The target is a Bet v I/major latex protein domain-containing protein from Cucurbitaceae, and the sequence modelled here may be only one domain of it. Proteins of the Bet v I family typically fold as a curved β-sheet wrapped around a long C-terminal helix. The structures and the verdicts on binding in this text were all computed; no affinity was measured, and whether any of these designs binds in reality is unknown.

Target sequence: MAQIAKISEQLQLKSSAHKFYDFFTNKMDSLIQMFPHIFTSYKILEGNGFAHASVIHIKYNIGGPAEMKERLAFDDANKSIAFEVFEGDLLRDFEVFKMKMQVNNEKGSNGSLVNWSIEFVKANEDVAAPHQYLTIAAQTSKTLDDYLCNN

The starting binder was a 70-residue helical miniprotein.

Starting binder sequence: MSQAALSYSFDLTAALLDYFAAGGDPDDPEIRAQFARLQARYDGFPPEEQEELDEIAAKQVDWFRRQFRR

This is the structural model for those sequences.
Amino acid sequence: MAQIAKISEQLQLKSSAHKFYDFFTNKMDSLIQMFPHIFTSYKILEGNGFAHASVIHIKYNIGGPAEMKERLAFDDANKSIAFEVFEGDLLRDFEVFKMKMQVNNEKGSNGSLVNWSIEFVKANEDVAAPHQYLTIAAQTSKTLDDYLCNN
Amino acid sequence: MSQAALSYSFDLTAALLDYFAAGGDPDDPEIRAQFARLQARYDGFPPEEQEELDEIAAKQVDWFRRQFRR
């Protein structure tokens, strides 16, 4: 029986959880443009921009050019975003691939803690866990945090 | 794009941020040193990666110029 597996990575941010989360809700197109080495283009297939329940088609390059379609789910109360991949090149290796970002304020500090996680089901036992996507998410988060501190 | 080229592009993004956040002074010795180190890494990539990196860098520079205006 195929089991859902999960990997995660945390990063401490200088920005508040609200400021970091707000960039995703209001400026995800800017986020994509900040990293043209990762994201080469996108298109909104369903929904009104980068919003809850929107479907986006992204062309990207993580170890080679690829594309995917994903559904977005925003949970503003918990400051979390889910990216559920339902079509694309990575589904040759994964039957299920769902990425989630969760950001929370850090006690005793003006900063926050972002957690990136991936829930996945490997298409076969030879597939490696998708750690490279967490590494990229962490690197983009670090750069975004530095950007937010200067804006 | 290789992992080394991807890492270079992230480090270039960080360097561009430092440059524009500091007012875009091309003569700042720390900024110049940072870009010199990036140039040395760039010189080690094969030509087809250099071409790809050039296209990416042009987009990065253009985006930062628009954000920091001046």
């Amino acid at each position: 029986m195929a089991q859902i597996a999960k990997i995660s990575e945390q990063l401490q941010l200088k920005s508040s959880a609200h400021k970091f989360y707000d960039f995703f809700t209001n400026k995800m197109d800017s986020l994509i443009q900040m990293f043209p080495h990762i994201f080469t283009s996108y298109k909104i297939l369903e929904g009104n921009g980068f919003a809850h329940a929107s479907v986006i088609h992204i062309k990207y390059n993580i170890g080679g050019p690829a594309e995917m379609k994903e559904r977005l789910a925003f949970d503003d109360a918990n400051k979390s975003i889910a990216f559920e991949v339902f079509e694309g090149d990575l589904l040759r290796d994964f039957e299920v691939f769902k990425m989630k970002m969760q950001v929370n304020n850090e006690k005793g500090s003006n900063g926050s803690l972002v957690n990136w996680s991936i829930e996945f089901v490997k298409a076969n036992e030879d597939v490696a866990a998708p750690h490279q996507y967490l590494t990229i998410a962490a690197q983009t988060s670090k750069t975004l945090d530095d950007y937010l501190c200067n804006n | 794009m290789s992992q080394a080229a991807l890492s270079y592009s992230f480090d270039l993004t960080a360097a561009l941020l430092d440059y524009f956040a500091a007012g875009g002074d091309p003569d700042d010795p720390e900024i110049r040193a940072q870009f010199a180190r990036l140039q040395a890494r760039y010189d080690g990539f094969p030509p087809e990666e250099q071409e790809e990196l050039d296209e990416i860098a042009a987009k990065q520079v253009d985006w930062f110029r628009r954000q920091f205006r001046r």

The site on the target had three parts. A short helix contributed Ser30, Gln33 and Met34, and the loop that followed it contributed Phe35, Pro36, His37 and Ile38. Beside them ran the long C-terminal helix, with Ile136, Gln139, Thr140, Asp146, Tyr147 and Asn150 facing the binder, and Asn151 just beyond. The surface was therefore mixed: greasy and aromatic around the loop, more polar along the long helix. The binder met it with its first and third helices. From helix 1, Phe10 lay against the loop and the long helix together, while Leu17 and Ala21 sat further along the long helix. From helix 3, Ile56, Lys59 and Gln60 covered Pro36, Trp63 lay over the short helix and Tyr147, Arg66 hydrogen-bonded to Gln33, and Gln67 and Phe68 reached Tyr147. In each round, one or two mutations were made to the best design so far, called the reference.

The first round tested L17P in helix 1 of the binder. Leu17 had packed against Asp146 and Tyr147 of the target. The predicted binding outlook for L17P was likely negative, and the reference stayed as it was. The model gave Pro17 no position that could be trusted, so its new contacts cannot be described. Proline fits poorly inside a helix, which may have disturbed the surface that carried Leu17.

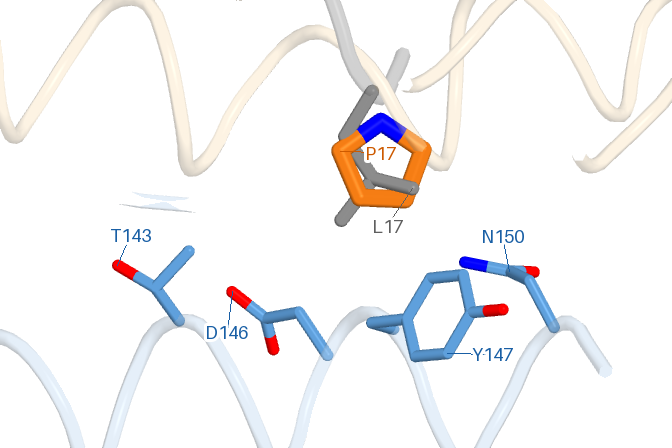
Close-up of L17P, with the old side chain in gray, the new one in orange and the target's Thr143, Asp146, Tyr147 and Asn150 in blue. Throughout, dashed lines are the polar contacts of just the one model drawn; only those that persist from model to model count as bonds in the text.

The next round combined T13V in helix 1 with W63F in helix 3. Thr13 had made only glancing contact with the target's Met34, Phe35, His37 and Thr143, whereas Trp63 had packed on Ser30, Gln33, Met34 and Tyr147. Upon T13V/W63F, the complex with the target was predicted to form less readily, and the reference was kept. Val13 settled on Thr143, and Phe63 held all four of the tryptophan's partners. Gln67 gained a hydrogen bond to Tyr147, but Leu6 lost Ile38, Ile56 lost Pro36 and Phe68 lost Tyr147. These losses are consistent with a looser fit, though the pair does not show which mutation was responsible.

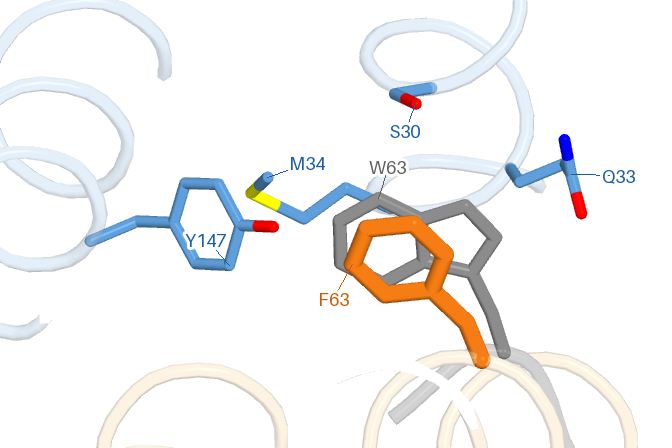
Close-up of W63F beside the target's Ser30, Gln33, Met34 and Tyr147.

I56V was then tried alone in helix 3, where Ile56 had packed on Pro36 and His37 of the target. The entry for I56V listed its predicted effect on binding as null, so the reference did not change. Val56 kept both contacts, although Leu6 of the binder no longer reached Ile38. Valine is only slightly smaller than isoleucine and just as nonpolar, which probably explains the small effect.

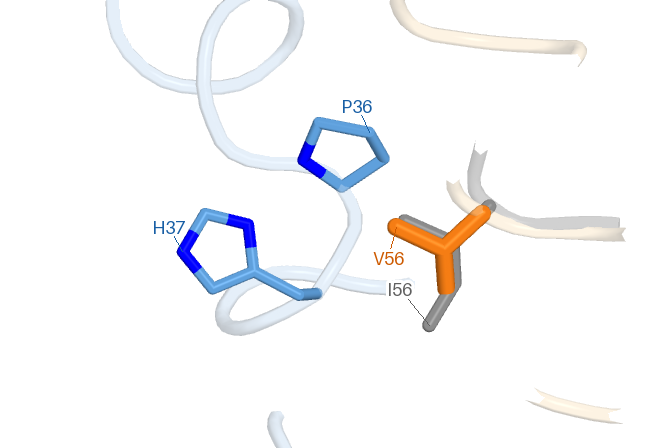
Close-up of I56V beside the target's Pro36 and His37.

The following round paired F64V with R66E, both in helix 3. Phe64 had only brushed the target's Tyr147, while Arg66 had hydrogen-bonded to Gln33. The result for F64V/R66E was plain: the variant was predicted to bind the target far worse, and it was set aside. Neither new side chain could be placed reliably. Glutamate is shorter than arginine and opposite in charge, so the bond to Gln33 may have been lost, but the share owed to F64V is unknown.

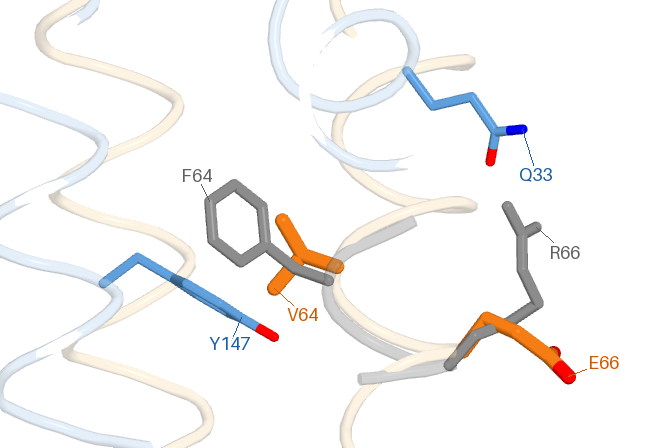
Close-up of F64V and R66E, with the target's Gln33 and Tyr147.

A21S changed a small residue of helix 1 that had packed on Asn150 of the target. According to the structural model, A21S left predicted binding to the target essentially unaffected, and the reference stood. Ser21 still lay against Asn150. The added hydroxyl is small and made no new hydrogen bond in the model, which fits the absence of a clear effect.

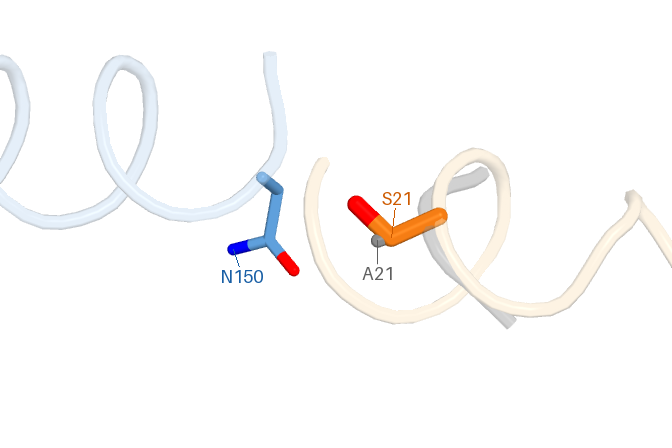
Close-up of A21S beside the target's Asn150.

S7E and A14Q came together in helix 1. Neither Ser7 nor Ala14 had held a steady contact with the target. The predicted binding outlook for S7E/A14Q was likely positive, and the double variant became the new reference. Gln14 formed hydrogen bonds to Thr143 and Asp146, while Glu7 still touched nothing steadily. The longer polar side chain at position 14 probably suited this polar stretch of the target, although the two mutations were not tested apart.

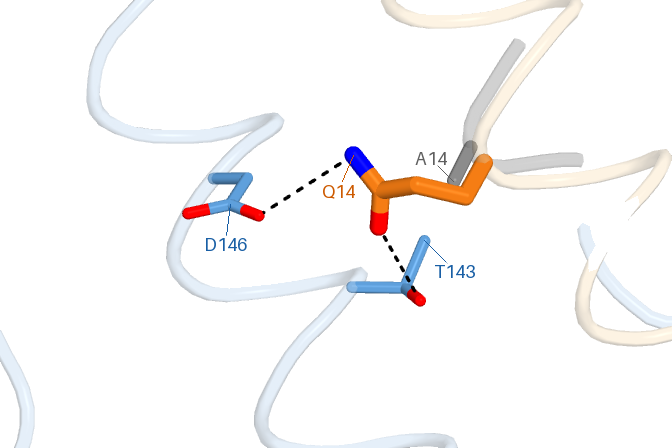
Close-up of A14Q beside the target's Thr143 and Asp146.

Helix 3 was next altered by Q60R/Q67R. In the reference, Gln60 hydrogen-bonded to the backbone of the target's Met34 and packed on Pro36, and Gln67 packed on Tyr147. Upon Q60R/Q67R, the complex with the target was predicted to form far less readily, and the mutations were dropped. Neither arginine had a dependable position in the model. Two longer, positively charged side chains may have been hard to accommodate where neutral ones had packed, but the round cannot divide the loss between them.

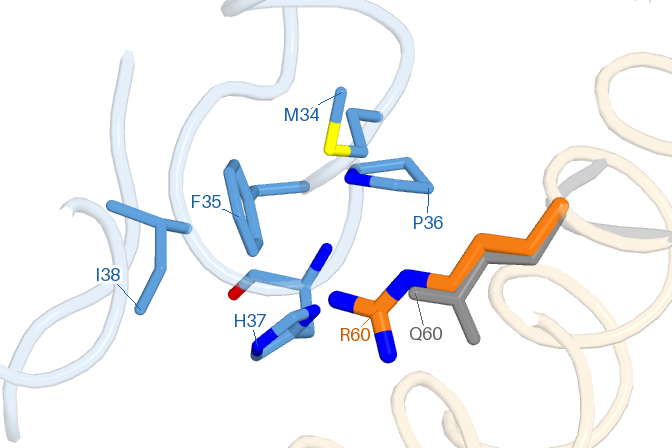
Q60R laid onto the earlier design's pose, near the target's Met34, Phe35, Pro36, His37 and Ile38.

L17Y/I56Y placed a tyrosine in each of the two contacting helices. Leu17 had packed on Asp146 and Tyr147 of the target, and Ile56 on Pro36 and His37. The entry for L17Y/I56Y listed its predicted effect on binding as strongly unfavorable, and the reference was retained. The model was unsure of both tyrosines. Their greater bulk may not have fitted the space left by the aliphatic side chains, though either one alone might have been tolerated.

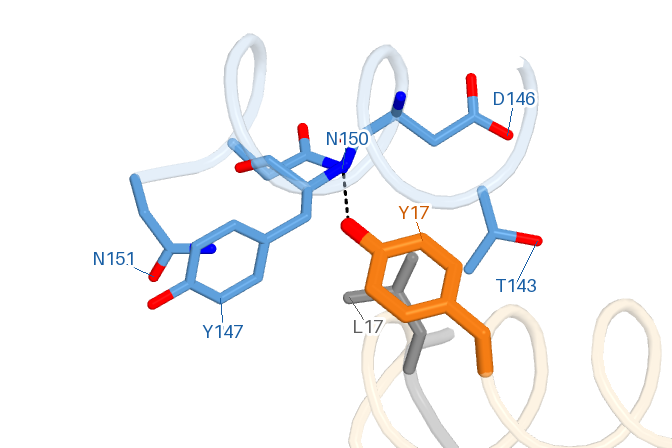
Close-up of L17Y, with the target's Thr143, Asp146, Tyr147, Asn150 and Asn151.

F10W/K59Y changed one residue in each of the same helices. Phe10 had the broadest contact of any binder residue, packing on Phe35, His37, Ile38, Ile136, Gln139 and Thr140 of the target; Lys59 had packed on Pro36. In short, the F10W/K59Y variant was predicted to bind the target far worse, and it was not carried forward. No trustworthy placement emerged for Trp10 or Tyr59. Tryptophan is larger than phenylalanine and may have been too big for a site already enclosed on several sides, but K59Y could also have contributed.

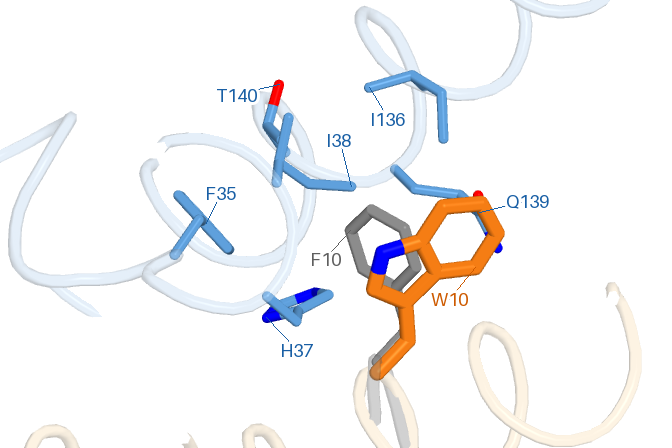
F10W laid onto the earlier design's pose, with the target's Phe35, His37, Ile38, Ile136, Gln139 and Thr140.

Q60M/W63F returned to two positions in helix 3. Gln60 had hydrogen-bonded to the backbone of the target's Met34 and packed on Pro36, and Trp63 had packed on Ser30, Gln33, Met34 and Tyr147. According to the structural model, Q60M/W63F increased predicted binding to the target, and the variant became the reference. Met60 gave up the hydrogen bond but packed on both Pro36 and His37. Phe63 kept the short helix and let go of Tyr147. Nearby, Phe64 now packed on Met34 and Arg66 hydrogen-bonded to Gln33. A nonpolar side chain at position 60 probably suited the proline of the loop, but the gain belongs to the pair.

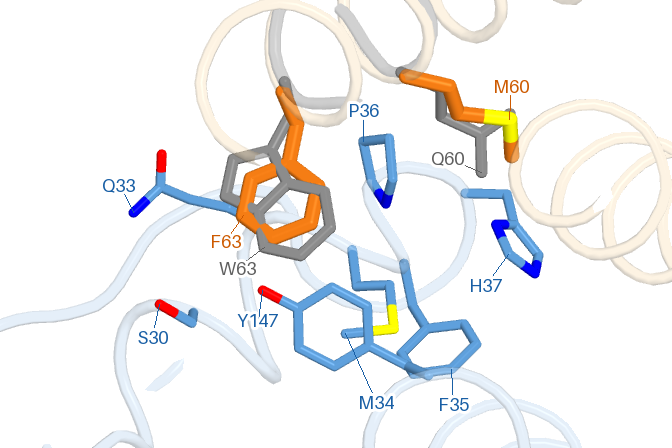
Close-up of W63F and Q60M, with the target's Ser30, Gln33, Met34, Phe35, Pro36, His37 and Tyr147.

T13N was tested alone in helix 1, where Thr13 of the reference had packed on the target's Phe35. The predicted binding outlook for T13N was likely positive, and the mutation was carried forward into a new reference. Asn13 hydrogen-bonded to the backbone of Met34 and packed on Phe35 and His37. Elsewhere, Leu17 gained Thr143, Glu52 hydrogen-bonded to Asn61 and Ile56 gained Pro36, while Phe10 lost Phe35 and Phe68 lost Asn151. The amide's ability to hydrogen-bond while still resting on the loop is a likely reason for the gain.

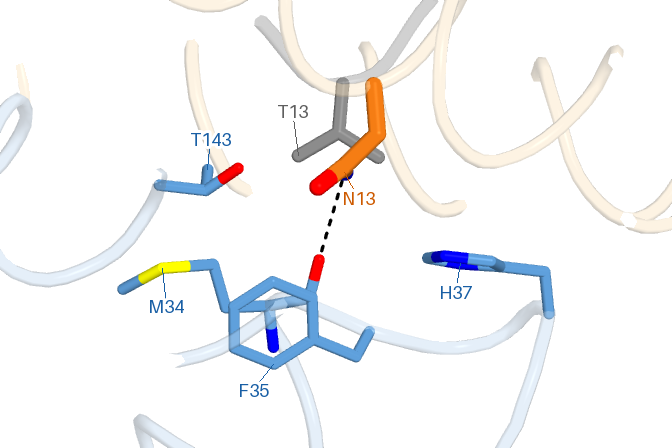
Close-up of T13N beside the target's Met34, Phe35, His37 and Thr143.

A21N enlarged the small residue that had packed on the target's Asn150. Upon A21N, the complex with the target was predicted to form about as readily as before, and the reference was unchanged. Asn21 still packed on Asn150. Phe68 exchanged Asn150 for Asn151, and Glu52 lost its hydrogen bond to Asn61. With the local contact preserved and only modest shifts elsewhere, the contacts offered no clear advantage.

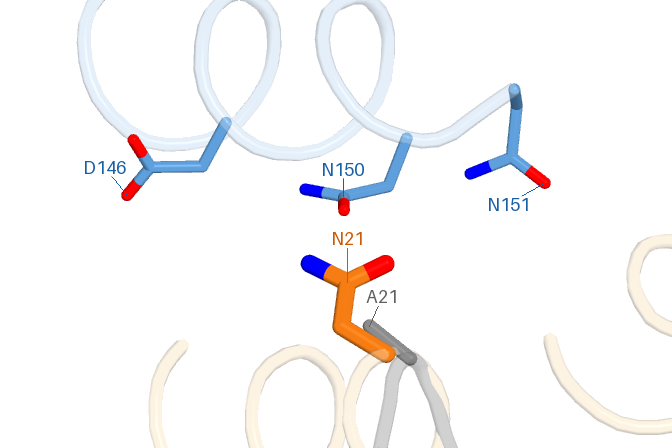
Close-up of A21N beside the target's Asp146, Asn150 and Asn151.

S9D/L17R introduced two charges into helix 1. Ser9 had packed on His37 of the target, and Leu17 on Thr143, Asp146 and Tyr147. The entry for S9D/L17R listed its predicted effect on binding as strongly unfavorable, and the reference remained. Neither side chain was confidently positioned. Arginine might have been expected to benefit from nearby Asp146, but any such attraction evidently did not rescue the pair; losing leucine's nonpolar packing is one possible reason.

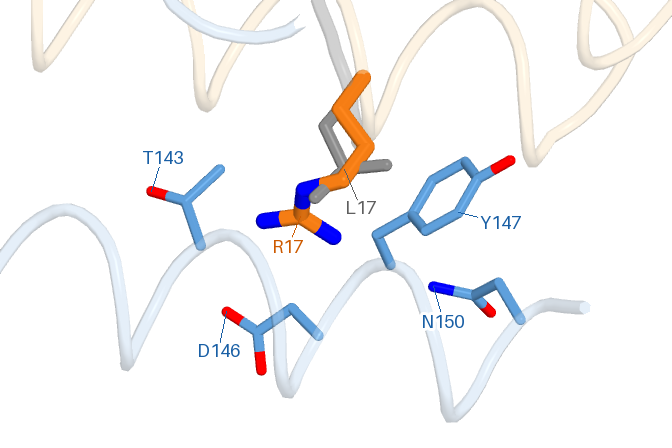
Close-up of L17R, with the target's Thr143, Asp146, Tyr147 and Asn150.

Q14R/K59R followed, with one mutation in each contacting helix. Gln14 had hydrogen-bonded to Thr143 and Asp146 of the target, and Lys59 had packed on Pro36. Taken as a whole, the Q14R/K59R variant was predicted to bind the target about the same, so it did not replace the reference. Arg14 merely grazed Thr143, whereas Arg59 stayed on Pro36 and added a hydrogen bond to the backbone of Thr40. Leu17 lost Thr143, and Phe68 gained Asn151. The hydrogen bonds lost at position 14 may have been offset by the one gained at position 59.

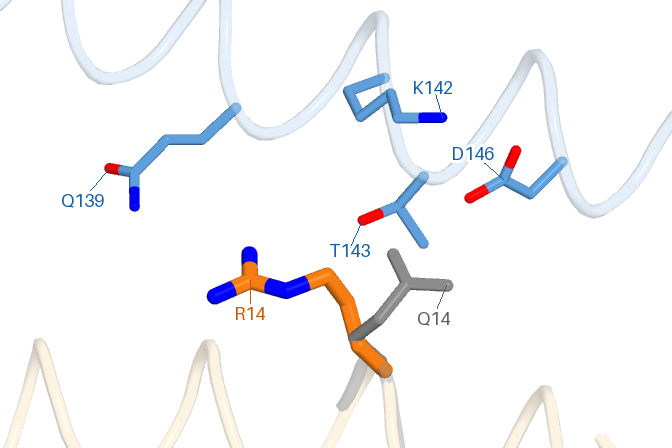
Close-up of Q14R beside the target's Gln139, Lys142, Thr143 and Asp146.

S9F/F63L altered Ser9, which had packed on the target's His37, and Phe63, which had packed on Ser30, Gln33 and Met34. According to the structural model, S9F/F63L sharply decreased predicted binding to the target, and the reference was kept. The modelled positions of Phe9 and Leu63 were too uncertain to interpret. Extra bulk at position 9 or the missing aromatic ring at position 63 could each have done harm, and the round does not separate them.

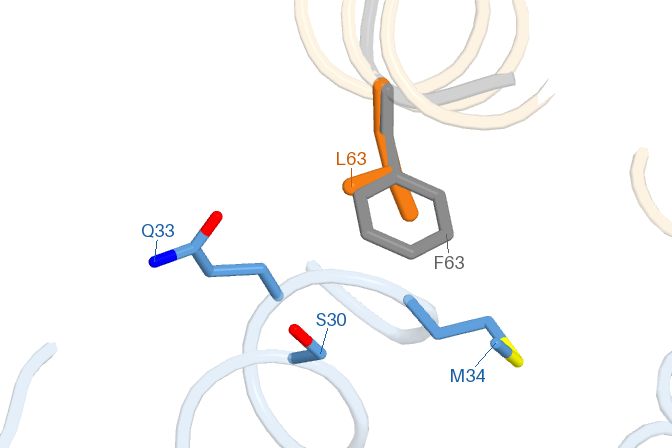
Close-up of F63L beside the target's Ser30, Gln33 and Met34.

N13S/A21V changed two contacts in helix 1: Asn13, which had hydrogen-bonded to the backbone of Met34 and packed on Phe35 and His37 of the target, and Ala21, which had packed on Asn150. The predicted binding outlook for N13S/A21V was strongly negative, and the reference held. Ser13 only skimmed Met34, Phe35 and Thr143, while Val21 remained on Asn150. Phe10 gained Phe35, but Leu17 lost Thr143, Ile56 lost Pro36 and Phe68 lost Asn150. The shorter serine's failure to keep the hydrogen bond is a plausible cause, though A21V cannot be excluded.

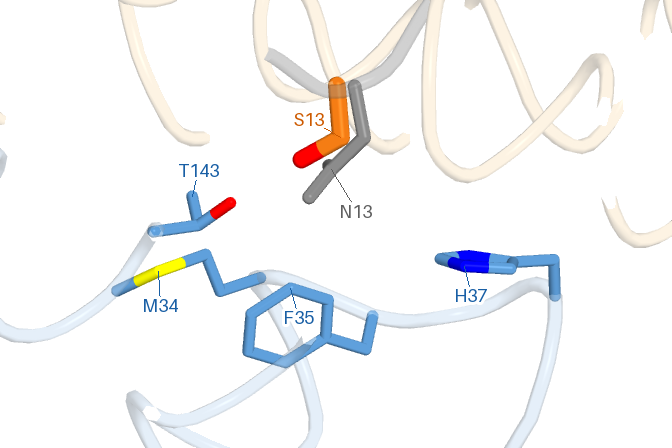
Close-up of N13S beside the target's Met34, Phe35, His37 and Thr143.

K59Q/F63D acted on helix 3, where Lys59 had packed on the target's Pro36 and Phe63 on Ser30, Gln33 and Met34. Upon K59Q/F63D, the complex with the target was predicted to form far less readily, and neither mutation was retained. Both new side chains lacked a reliable pose. Replacing a large aromatic ring with a small charged group probably removed packing at position 63, but the contribution of K59Q was not isolated.

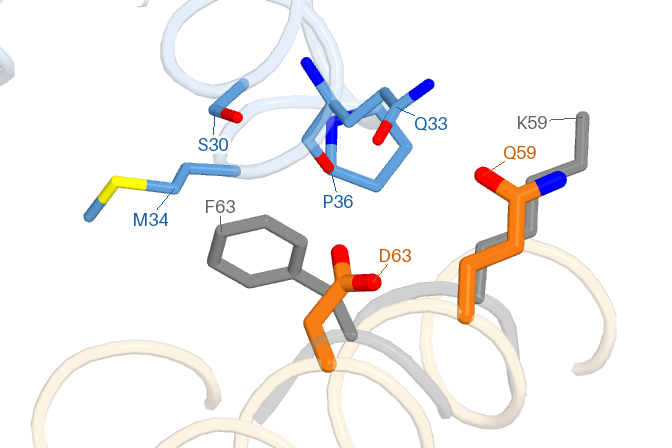
Close-up of F63D and K59Q, with the target's Ser30, Gln33, Met34 and Pro36.

L17E/F68M joined a change in helix 1 to one in helix 3. Leu17 had packed on Thr143, Asp146 and Tyr147 of the target, and Phe68 on Tyr147 and Asn150. The entry for L17E/F68M listed its predicted effect on binding as strongly unfavorable, and the reference was left in place. Glu17 stayed on the same three residues and formed hydrogen bonds to the backbone of Tyr147 and to Asn150, but it also lay near Asp146, which carries the same charge. Met68 held no steady contact, and Leu6 gained Ile62. Like-charge repulsion and the loss of the aromatic ring are both possible causes.

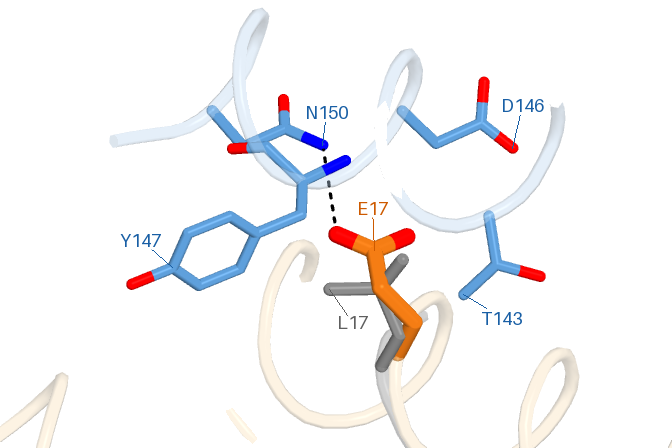
Close-up of L17E beside the target's Thr143, Asp146, Tyr147 and Asn150.

The overall best design was therefore the one completed by T13N, which also carried S7E, A14Q, Q60M and W63F. It was predicted to bind far better than the starting design.

Final binder sequence: MSQAALEYSFDLNQALLDYFAAGGDPDDPEIRAQFARLQARYDGFPPEEQEELDEIAAKMVDFFRRQFRR

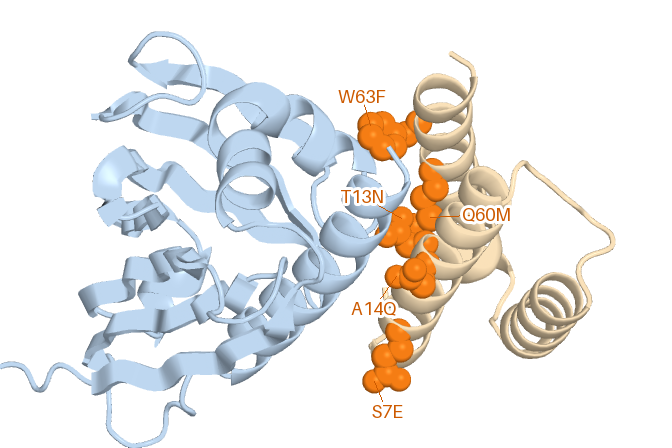
The whole final complex, with the target in pale blue, the binder in pale orange and the side chains that differ from the start shown as orange spheres.

Taken together, the predictions favor a binder that lays nonpolar side chains over the target's loop and short helix and places a few neutral polar groups where they can hydrogen-bond. At position 13, asparagine was the best supported choice, since T13N was tested alone; valine and serine fared worse, but only in company. Glutamine at position 14 suited Thr143 and Asp146 in the model, with arginine there giving a similar result only alongside K59R. Position 56 accepted isoleucine or valine against Pro36 and His37, and the failed tyrosine came with a second change. Methionine at 60 and phenylalanine at 63 were favored as a pair; W63F had fared worse beside T13V, so its own value remains open. Leucine and aspartate at 63 both accompanied large predicted losses, which tentatively supports an aromatic residue there.

Leucine at position 17 is worth keeping: proline alone was unfavorable, and tyrosine, arginine and glutamate all appeared in much weaker pairs. Phenylalanine at 10 and at 68, arginine at 66 and glutamine at 67 also merit caution, although their replacements were never tested singly. Position 21 tolerated alanine, serine or asparagine with little predicted change. What the predictions advise against, with the doubt that paired mutations leave, is added bulk at positions 9 and 10, charge in place of the nonpolar residues at 17 and 63, and negative charge close to Asp146.